# Design review: a minibinder against a Propionibacteriales GH16 domain-containing protein

The target was a GH16 domain-containing protein from Propionibacteriales, or possibly one domain of it: MVVALLVGGTSLPSSASHPTAGYAVAEGRSSVAVTPSGVPGRWRLVFSDEFGGTRLDLDRWRPNWLAGSDREVTKPVNSAELAAYDPRQVRVAQGSLRLRAVRRDIRDNRGRRYQYASGLVQSRHDYRFRYGYAEARMFLAANTDPSLADVGSCGPNWPAFWLNGENHPEDGEIDVMECLSDDDVAWHYWWAGGVRGGYPDRWRASMPGGGGWHTFGVNWQPGRLTFYYDGRKVGTHTRGVTGSPHYLILNHGISGPEVKVPATLMIDYVRVWKTRR

The starting design was a 93-residue minibinder: MSVKYEVKEDGTIKFILKRYKDKDKKKLVEITLEVKKNEDGTVKSKIGEAEFEKKNLKKAKRYIKIYMIKQGGFEELVDEVLKILEERLGKKK

The site combined aromatic and aliphatic target side chains (W158, L180, H188, W190, V195) with acidic ones (E173, D175, E178, D184), all on strands and bordered by loops. The binder engaged it mainly through helix 1, which presented R62, Y63, I66, Y67, I69 and K70, and through strand 5, which presented A50, E53 and K54.

Nothing was measured at the bench, so all structures and effects on binding described here are computed predictions. Each mutant was made from, and compared with, the best design up to that point, called the baseline.

## Helix 1 and strand 5 against the target's strands

K70L, in helix 1 of the binder, was predicted to impair binding. The lysine had formed salt bridges with target E173 and D175 and rested against W190, while its backbone hydrogen-bonded to H168. The mutant could not be placed reliably on the target. Leucine offers hydrocarbon surface to a tryptophan but nothing to a carboxylate, so the lost charge was the likely cost.

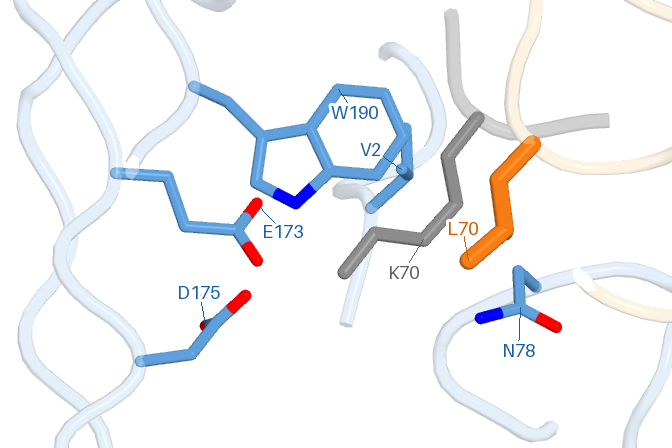
Binder mutation K70L, with the old side chain in gray, the new one in orange, and target residues including E173, D175 and W190 in blue. Dashes in these pictures mark polar contacts in a single prediction; the text counts only contacts that most of the models share.

A50I, on strand 5, ranked lower than the baseline. The alanine's methyl group had sat against target V195, and no dependable binding arrangement emerged with isoleucine. A larger, branched side chain may have kept the strand from approaching as closely.

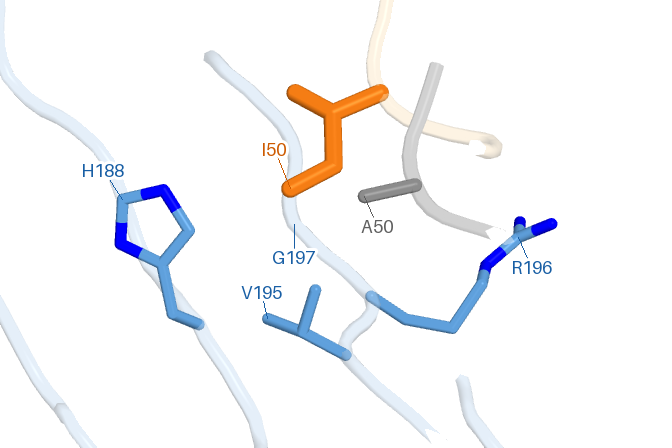
Binder mutation A50I beside target H188, V195, R196 and G197.

The pair K70I and E75N was predicted to be very harmful. Isoleucine removed the charge that had paired with target E173 and D175, whereas binder E75, in helix 2, had only grazed target S79. The mutant's placement was uncertain. The old contacts pointed toward position 70, although this mutant alone could not separate the two mutations.

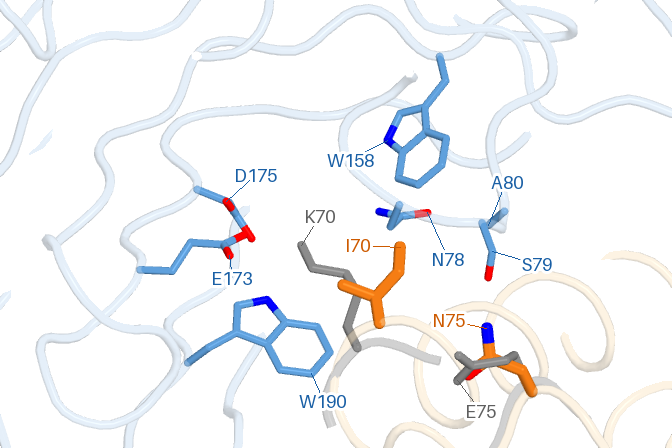
Binder mutations K70I and E75N, overlaid on the earlier design's pose, with target S79, E173, D175 and W190.

Combining T42Y with K70H lowered the ranking. Binder T42, on strand 4, had made only glancing contact with target R202, and neither new side chain could be located with confidence. Histidine is shorter than lysine and mostly uncharged at neutral pH, so it was probably a poor partner for the target's acids. The tyrosine's share of the effect remained unknown.

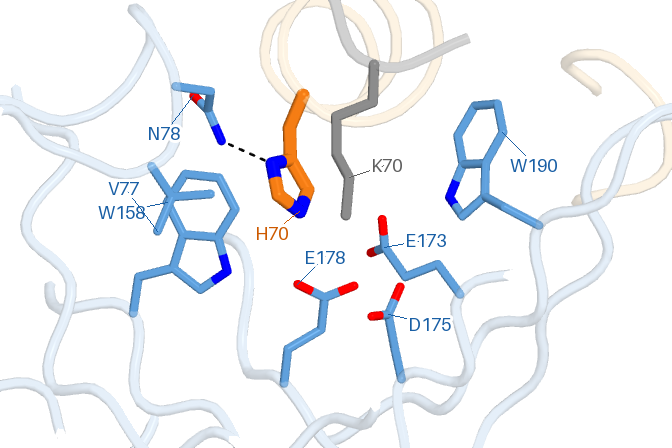
Binder mutation K70H among target W158, E173, D175, E178 and W190.

E53R with K70Y ranked far lower. Binder E53, on strand 5, had formed a salt bridge with target R202, so arginine would have brought like charges together there, while tyrosine replaced the charge at position 70 with a bulky neutral ring. Either could have contributed, and there was no trustworthy complex to inspect.

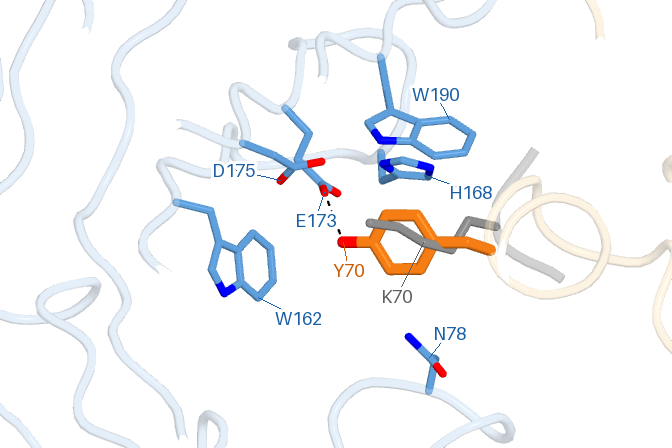
Binder mutation K70Y with target W162, H168, E173, D175 and W190.

On its own, K70D was predicted to impair binding severely. It put a short, negative side chain where a long, positive one had reached target E173 and D175. The mutant found no settled position, and repulsion between carboxylates plausibly added to the loss of the salt bridges.

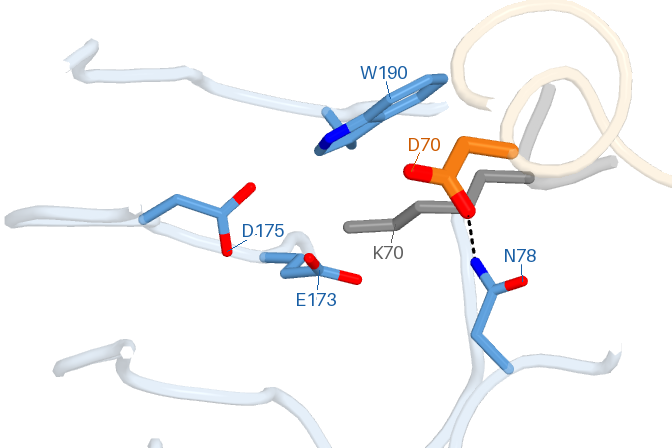
Binder mutation K70D near target N78, E173, D175 and W190.

Y63K, two turns earlier in helix 1, also ranked much lower. The tyrosine had lain against target L180 and S181 and hydrogen-bonded to D184. Lysine could in principle have paired with that aspartate, but no convincing complex was obtained. A flexible, charged side chain may have been poor cover for the target's leucine.

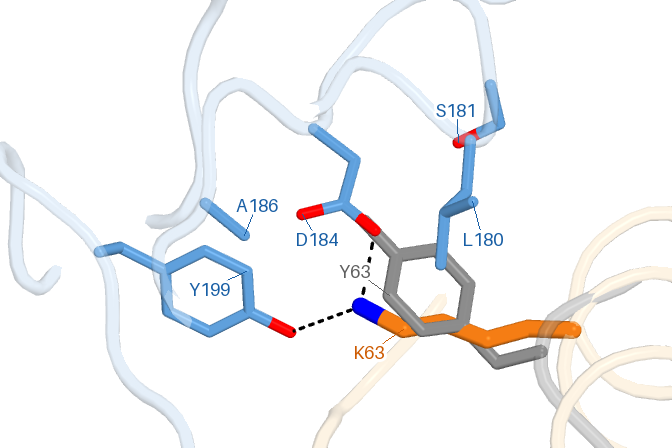
Binder mutation Y63K with target L180, S181, D184 and Y199.

K55Y together with K70N was predicted to be harmful. Binder K55 lay in a loop and had no persistent contact with the target, and the mutant's binding mode was unresolved. Asparagine can form hydrogen bonds but lacks lysine's reach and charge, which suggested that polarity was not enough at position 70, though K55Y was never tested separately.

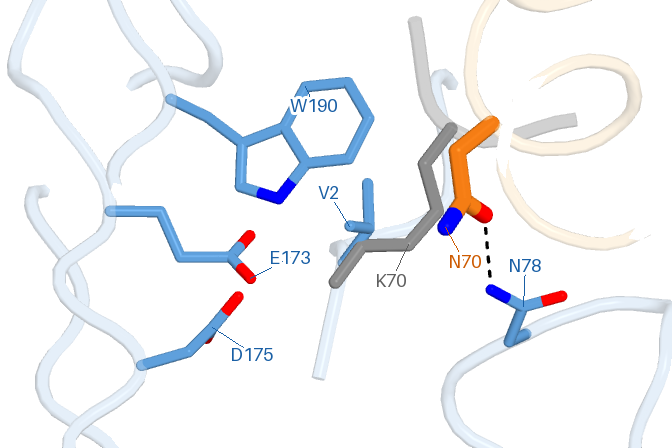
Binder mutation K70N near target N78, E173, D175 and W190.

K70I alone ranked far lower, showing that it did not need E75N to cause a large drop. Again the salt bridges to target E173 and D175 were impossible and the binder could not be positioned reliably. Isoleucine fared worse than leucine, perhaps because its β-branched shape suited this helical position less well. The starting design remained the baseline.

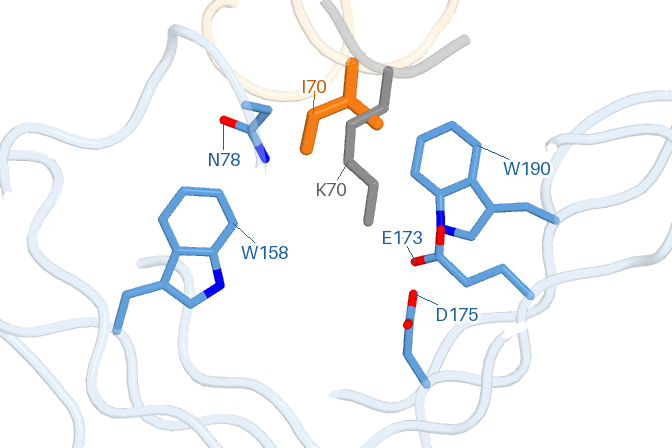
Binder mutation K70I with target W158, E173, D175 and W190.

## Strand 2, away from the contact surface

R19Y was predicted to be helpful and became the new baseline. Neither the arginine nor the tyrosine, on strand 2 of the binder, made lasting contact with the target, so the contacts did not explain the gain. Some modelled contacts elsewhere differed in this baseline, including those of binder E53, R62, Y63 and Y67.

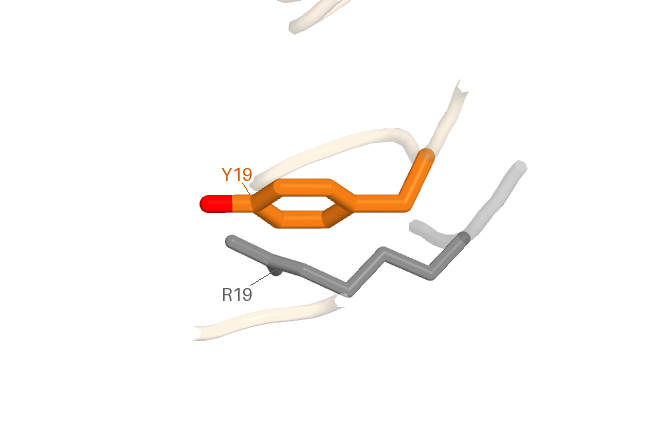
Binder mutation R19Y, with no target residue near enough to be drawn.

## The helix face along target W158, L180 and W190

Y63F with Y67H ranked far below the R19Y baseline. There, binder Y63 had leaned on target L180, and binder Y67 on target W190 and V195. Phenylalanine removed a hydroxyl, while histidine offered a smaller, more polar ring to a largely hydrophobic patch. Poorer packing was one possible cause, but the mutant's placement was doubtful and neither mutation was isolated.

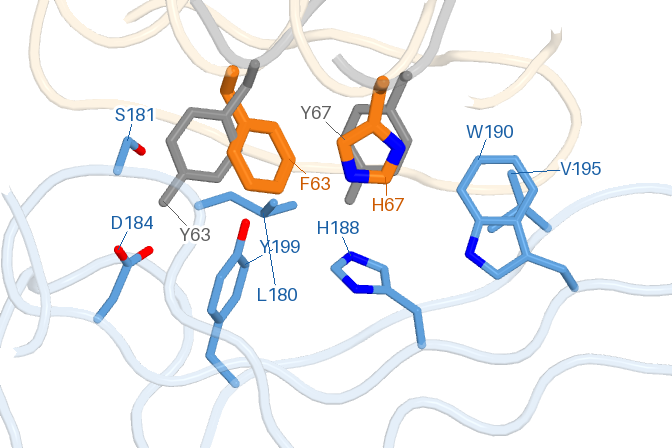
Binder mutations Y63F and Y67H with target L180, D184, H188, W190 and V195.

E53K and I66E together were predicted to impair binding greatly. Binder E53 had no stable target partner in this baseline, but I66 had been nestled against target W158 and L180. No reliable complex resulted. Burying a carboxylate against those nonpolar side chains seemed the likelier problem, although a contribution from E53K could not be excluded.

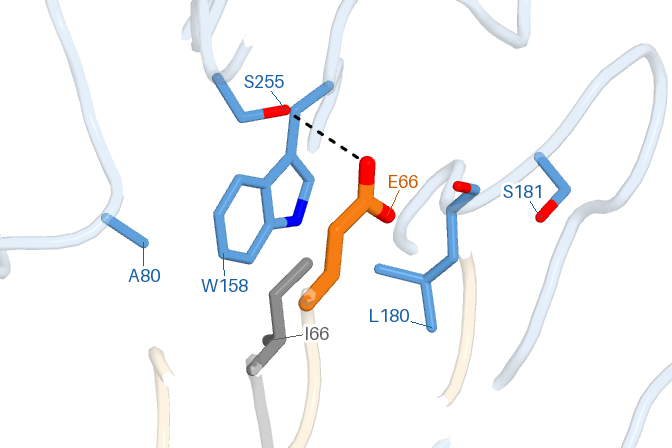
Binder mutation I66E near target A80, W158, L180 and S255.

R62K with I69V, both in helix 1, was predicted to improve binding. The arginine had contacted target S181 and hydrogen-bonded to the backbone of G256. Lysine kept the bond to G256 and also bonded to the target backbone at P156 and L180, and to S255. Valine touched target N78 and A80, as isoleucine had. The compact ammonium group may have fitted this cluster of acceptors better than a broad guanidinium, but the gain belonged to the pair, and both mutations joined R19Y in the baseline.

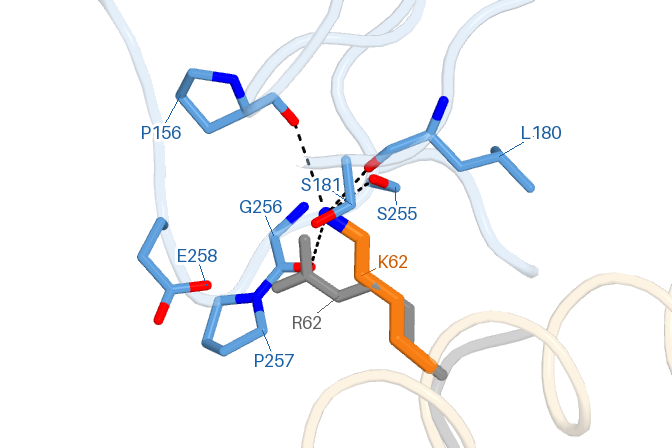
Binder mutation R62K among target P156, L180, S181, S255 and G256.

## Side chains around target L180, D184 and H188

F52Y with Y67S ranked lower than this new baseline. On strand 5, binder F52 had rested on target Y199; the tyrosine kept that contact, reached G197 and G198, and both touched and hydrogen-bonded to H188. Binder Y67 had hydrogen-bonded to target H188 and lain against it and W190, whereas serine only brushed W190.

Elsewhere, binder E75 gained a hydrogen bond to target S79, but binder K62 lost its bond to the backbone of target L180, and binder Y63 its bond to target D184. The added contacts apparently did not make up for these losses and the missing ring at position 67.

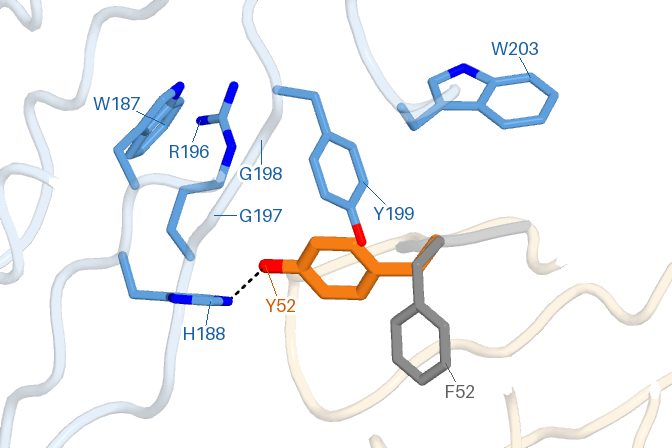
Binder mutation F52Y beside target H188, G197, G198 and Y199.

Y63F paired with E75Y was predicted to be strongly harmful. Phenylalanine stayed against target L180 but lost the tyrosine's hydrogen bonds to D184 and the backbone of S181. At binder position 75, a marginal contact with target S79 gave way to no consistent contact at all. Keeping a large ring near polar groups without a hydroxyl to bond to them may have been costly, though E75Y could also have mattered.

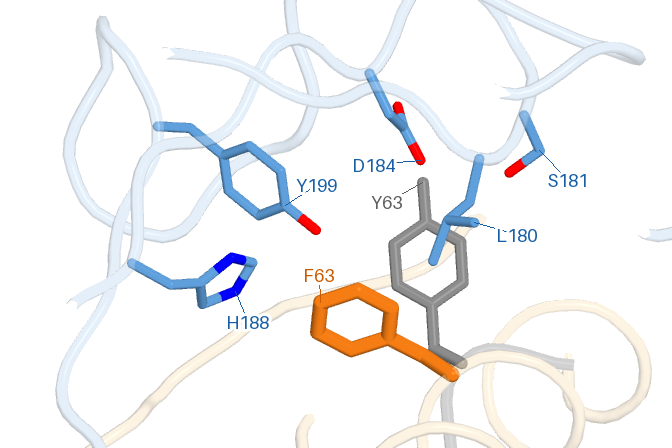
Binder mutation Y63F with target L180, S181, D184 and Y199.

I66F, combined with the reversion V69I, ranked much lower. Phenylalanine kept the contacts with target W158 and L180 and extended to E178, H188 and W190. Isoleucine at binder position 69 touched target A80 but no longer N78. Binder K70 lost the salt bridge it had made with target E178 in the baseline, and binder A50 came away from target V195. The larger ring may have crowded the center of the site, gaining neighbors at the expense of other interactions.

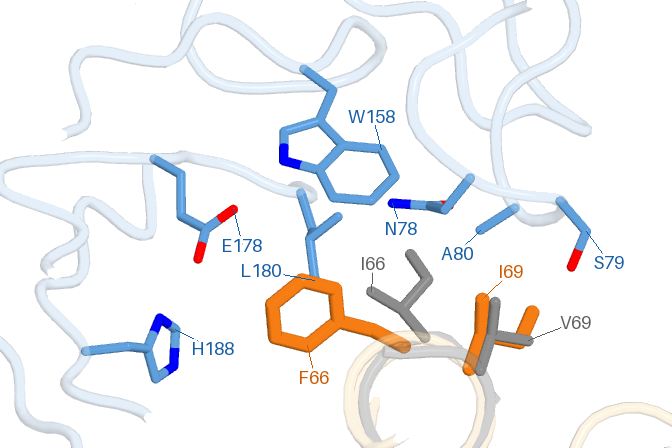
Binder mutations I66F and V69I with target N78, A80, W158, E178, L180 and H188.

K54V with Y63V ranked higher, and both mutations were kept. On strand 5, binder K54 had formed a salt bridge with target D184 and a hydrogen bond to Y199, while valine only skimmed S181 and D184. Binder V63 retained the contact with target L180 but gave up the hydrogen bonds to S181 and D184. Binder V69 gained contact with target S79, and binder K62 lost its bond to target G256.

With these polar interactions gone, the contacts did not readily explain the improvement. Two smaller side chains may have let the binder settle closer. The result did show that a hydroxyl at position 63 was dispensable in the predictions, at least alongside K54V.

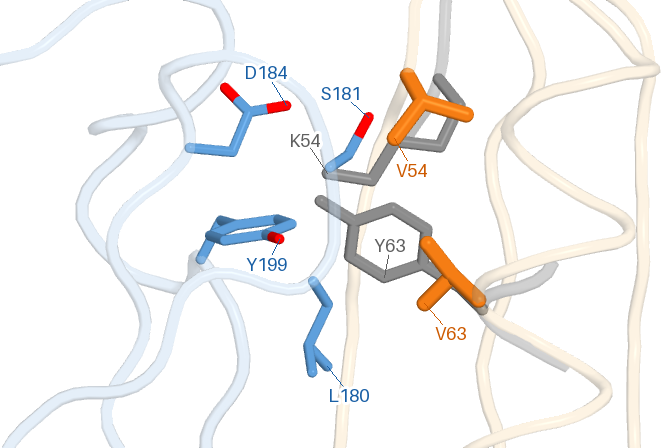
Binder mutations Y63V and K54V with target L180, S181, D184 and Y199.

## The whole interface

The best design overall carried R19Y, K54V, R62K, Y63V and I69V, and ranked far higher than the start: MSVKYEVKEDGTIKFILKYYKDKDKKKLVEITLEVKKNEDGTVKSKIGEAEFEVKNLKKAKKVIKIYMVKQGGFEELVDEVLKILEERLGKKK

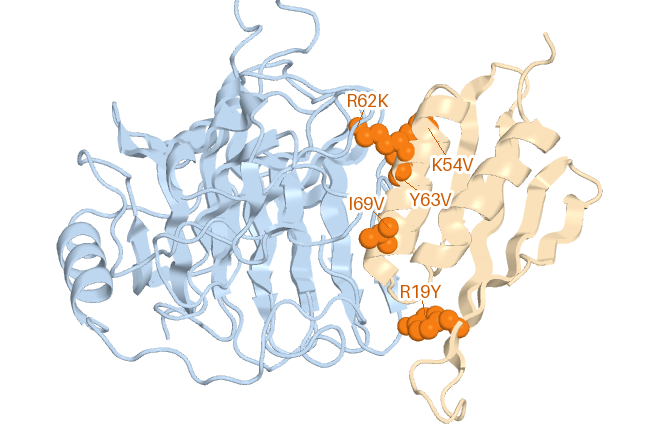
The whole final complex, with the target in pale blue, the binder in pale orange and the side chains that differ from the start as orange spheres.

Its interface was predicted with confidence. Binder E49, A50 and E51 formed backbone-to-backbone hydrogen bonds along target V195, G197 and Y199. On helix 1, binder V63, I66 and Y67 gathered around target L180, and binder K70 lay against target W158 and W190 while pairing with D175 and E178. Further salt bridges joined binder K21 to target E170, binder E49 to target R239, binder E53 to target R202 and R204, binder K58 to target E258, and binder K59 to target D182.

For this target, the predictions most consistently favored lysine at binder position 70, with its hydrocarbon stem against tryptophan and its charge among the acids. Every mutant that replaced it ranked lower, whether the substitute was aliphatic, aromatic, polar or acidic. Along the same helix they favored isoleucine at 66 and tyrosine at 67, and, as pairs, lysine at 62 with valine at 69 and valines at 54 and 63. On strand 5 they favored a small residue at 50, where the two backbones met. Tyrosine at 19 was also favored, for no reason visible at the interface.

The predictions argued against isoleucine at binder position 50 and lysine at 63. On the weaker evidence of double mutants, they also argued against glutamate or phenylalanine at 66, histidine or serine at 67, phenylalanine at 63, and a positive charge at 53, near the target's arginines.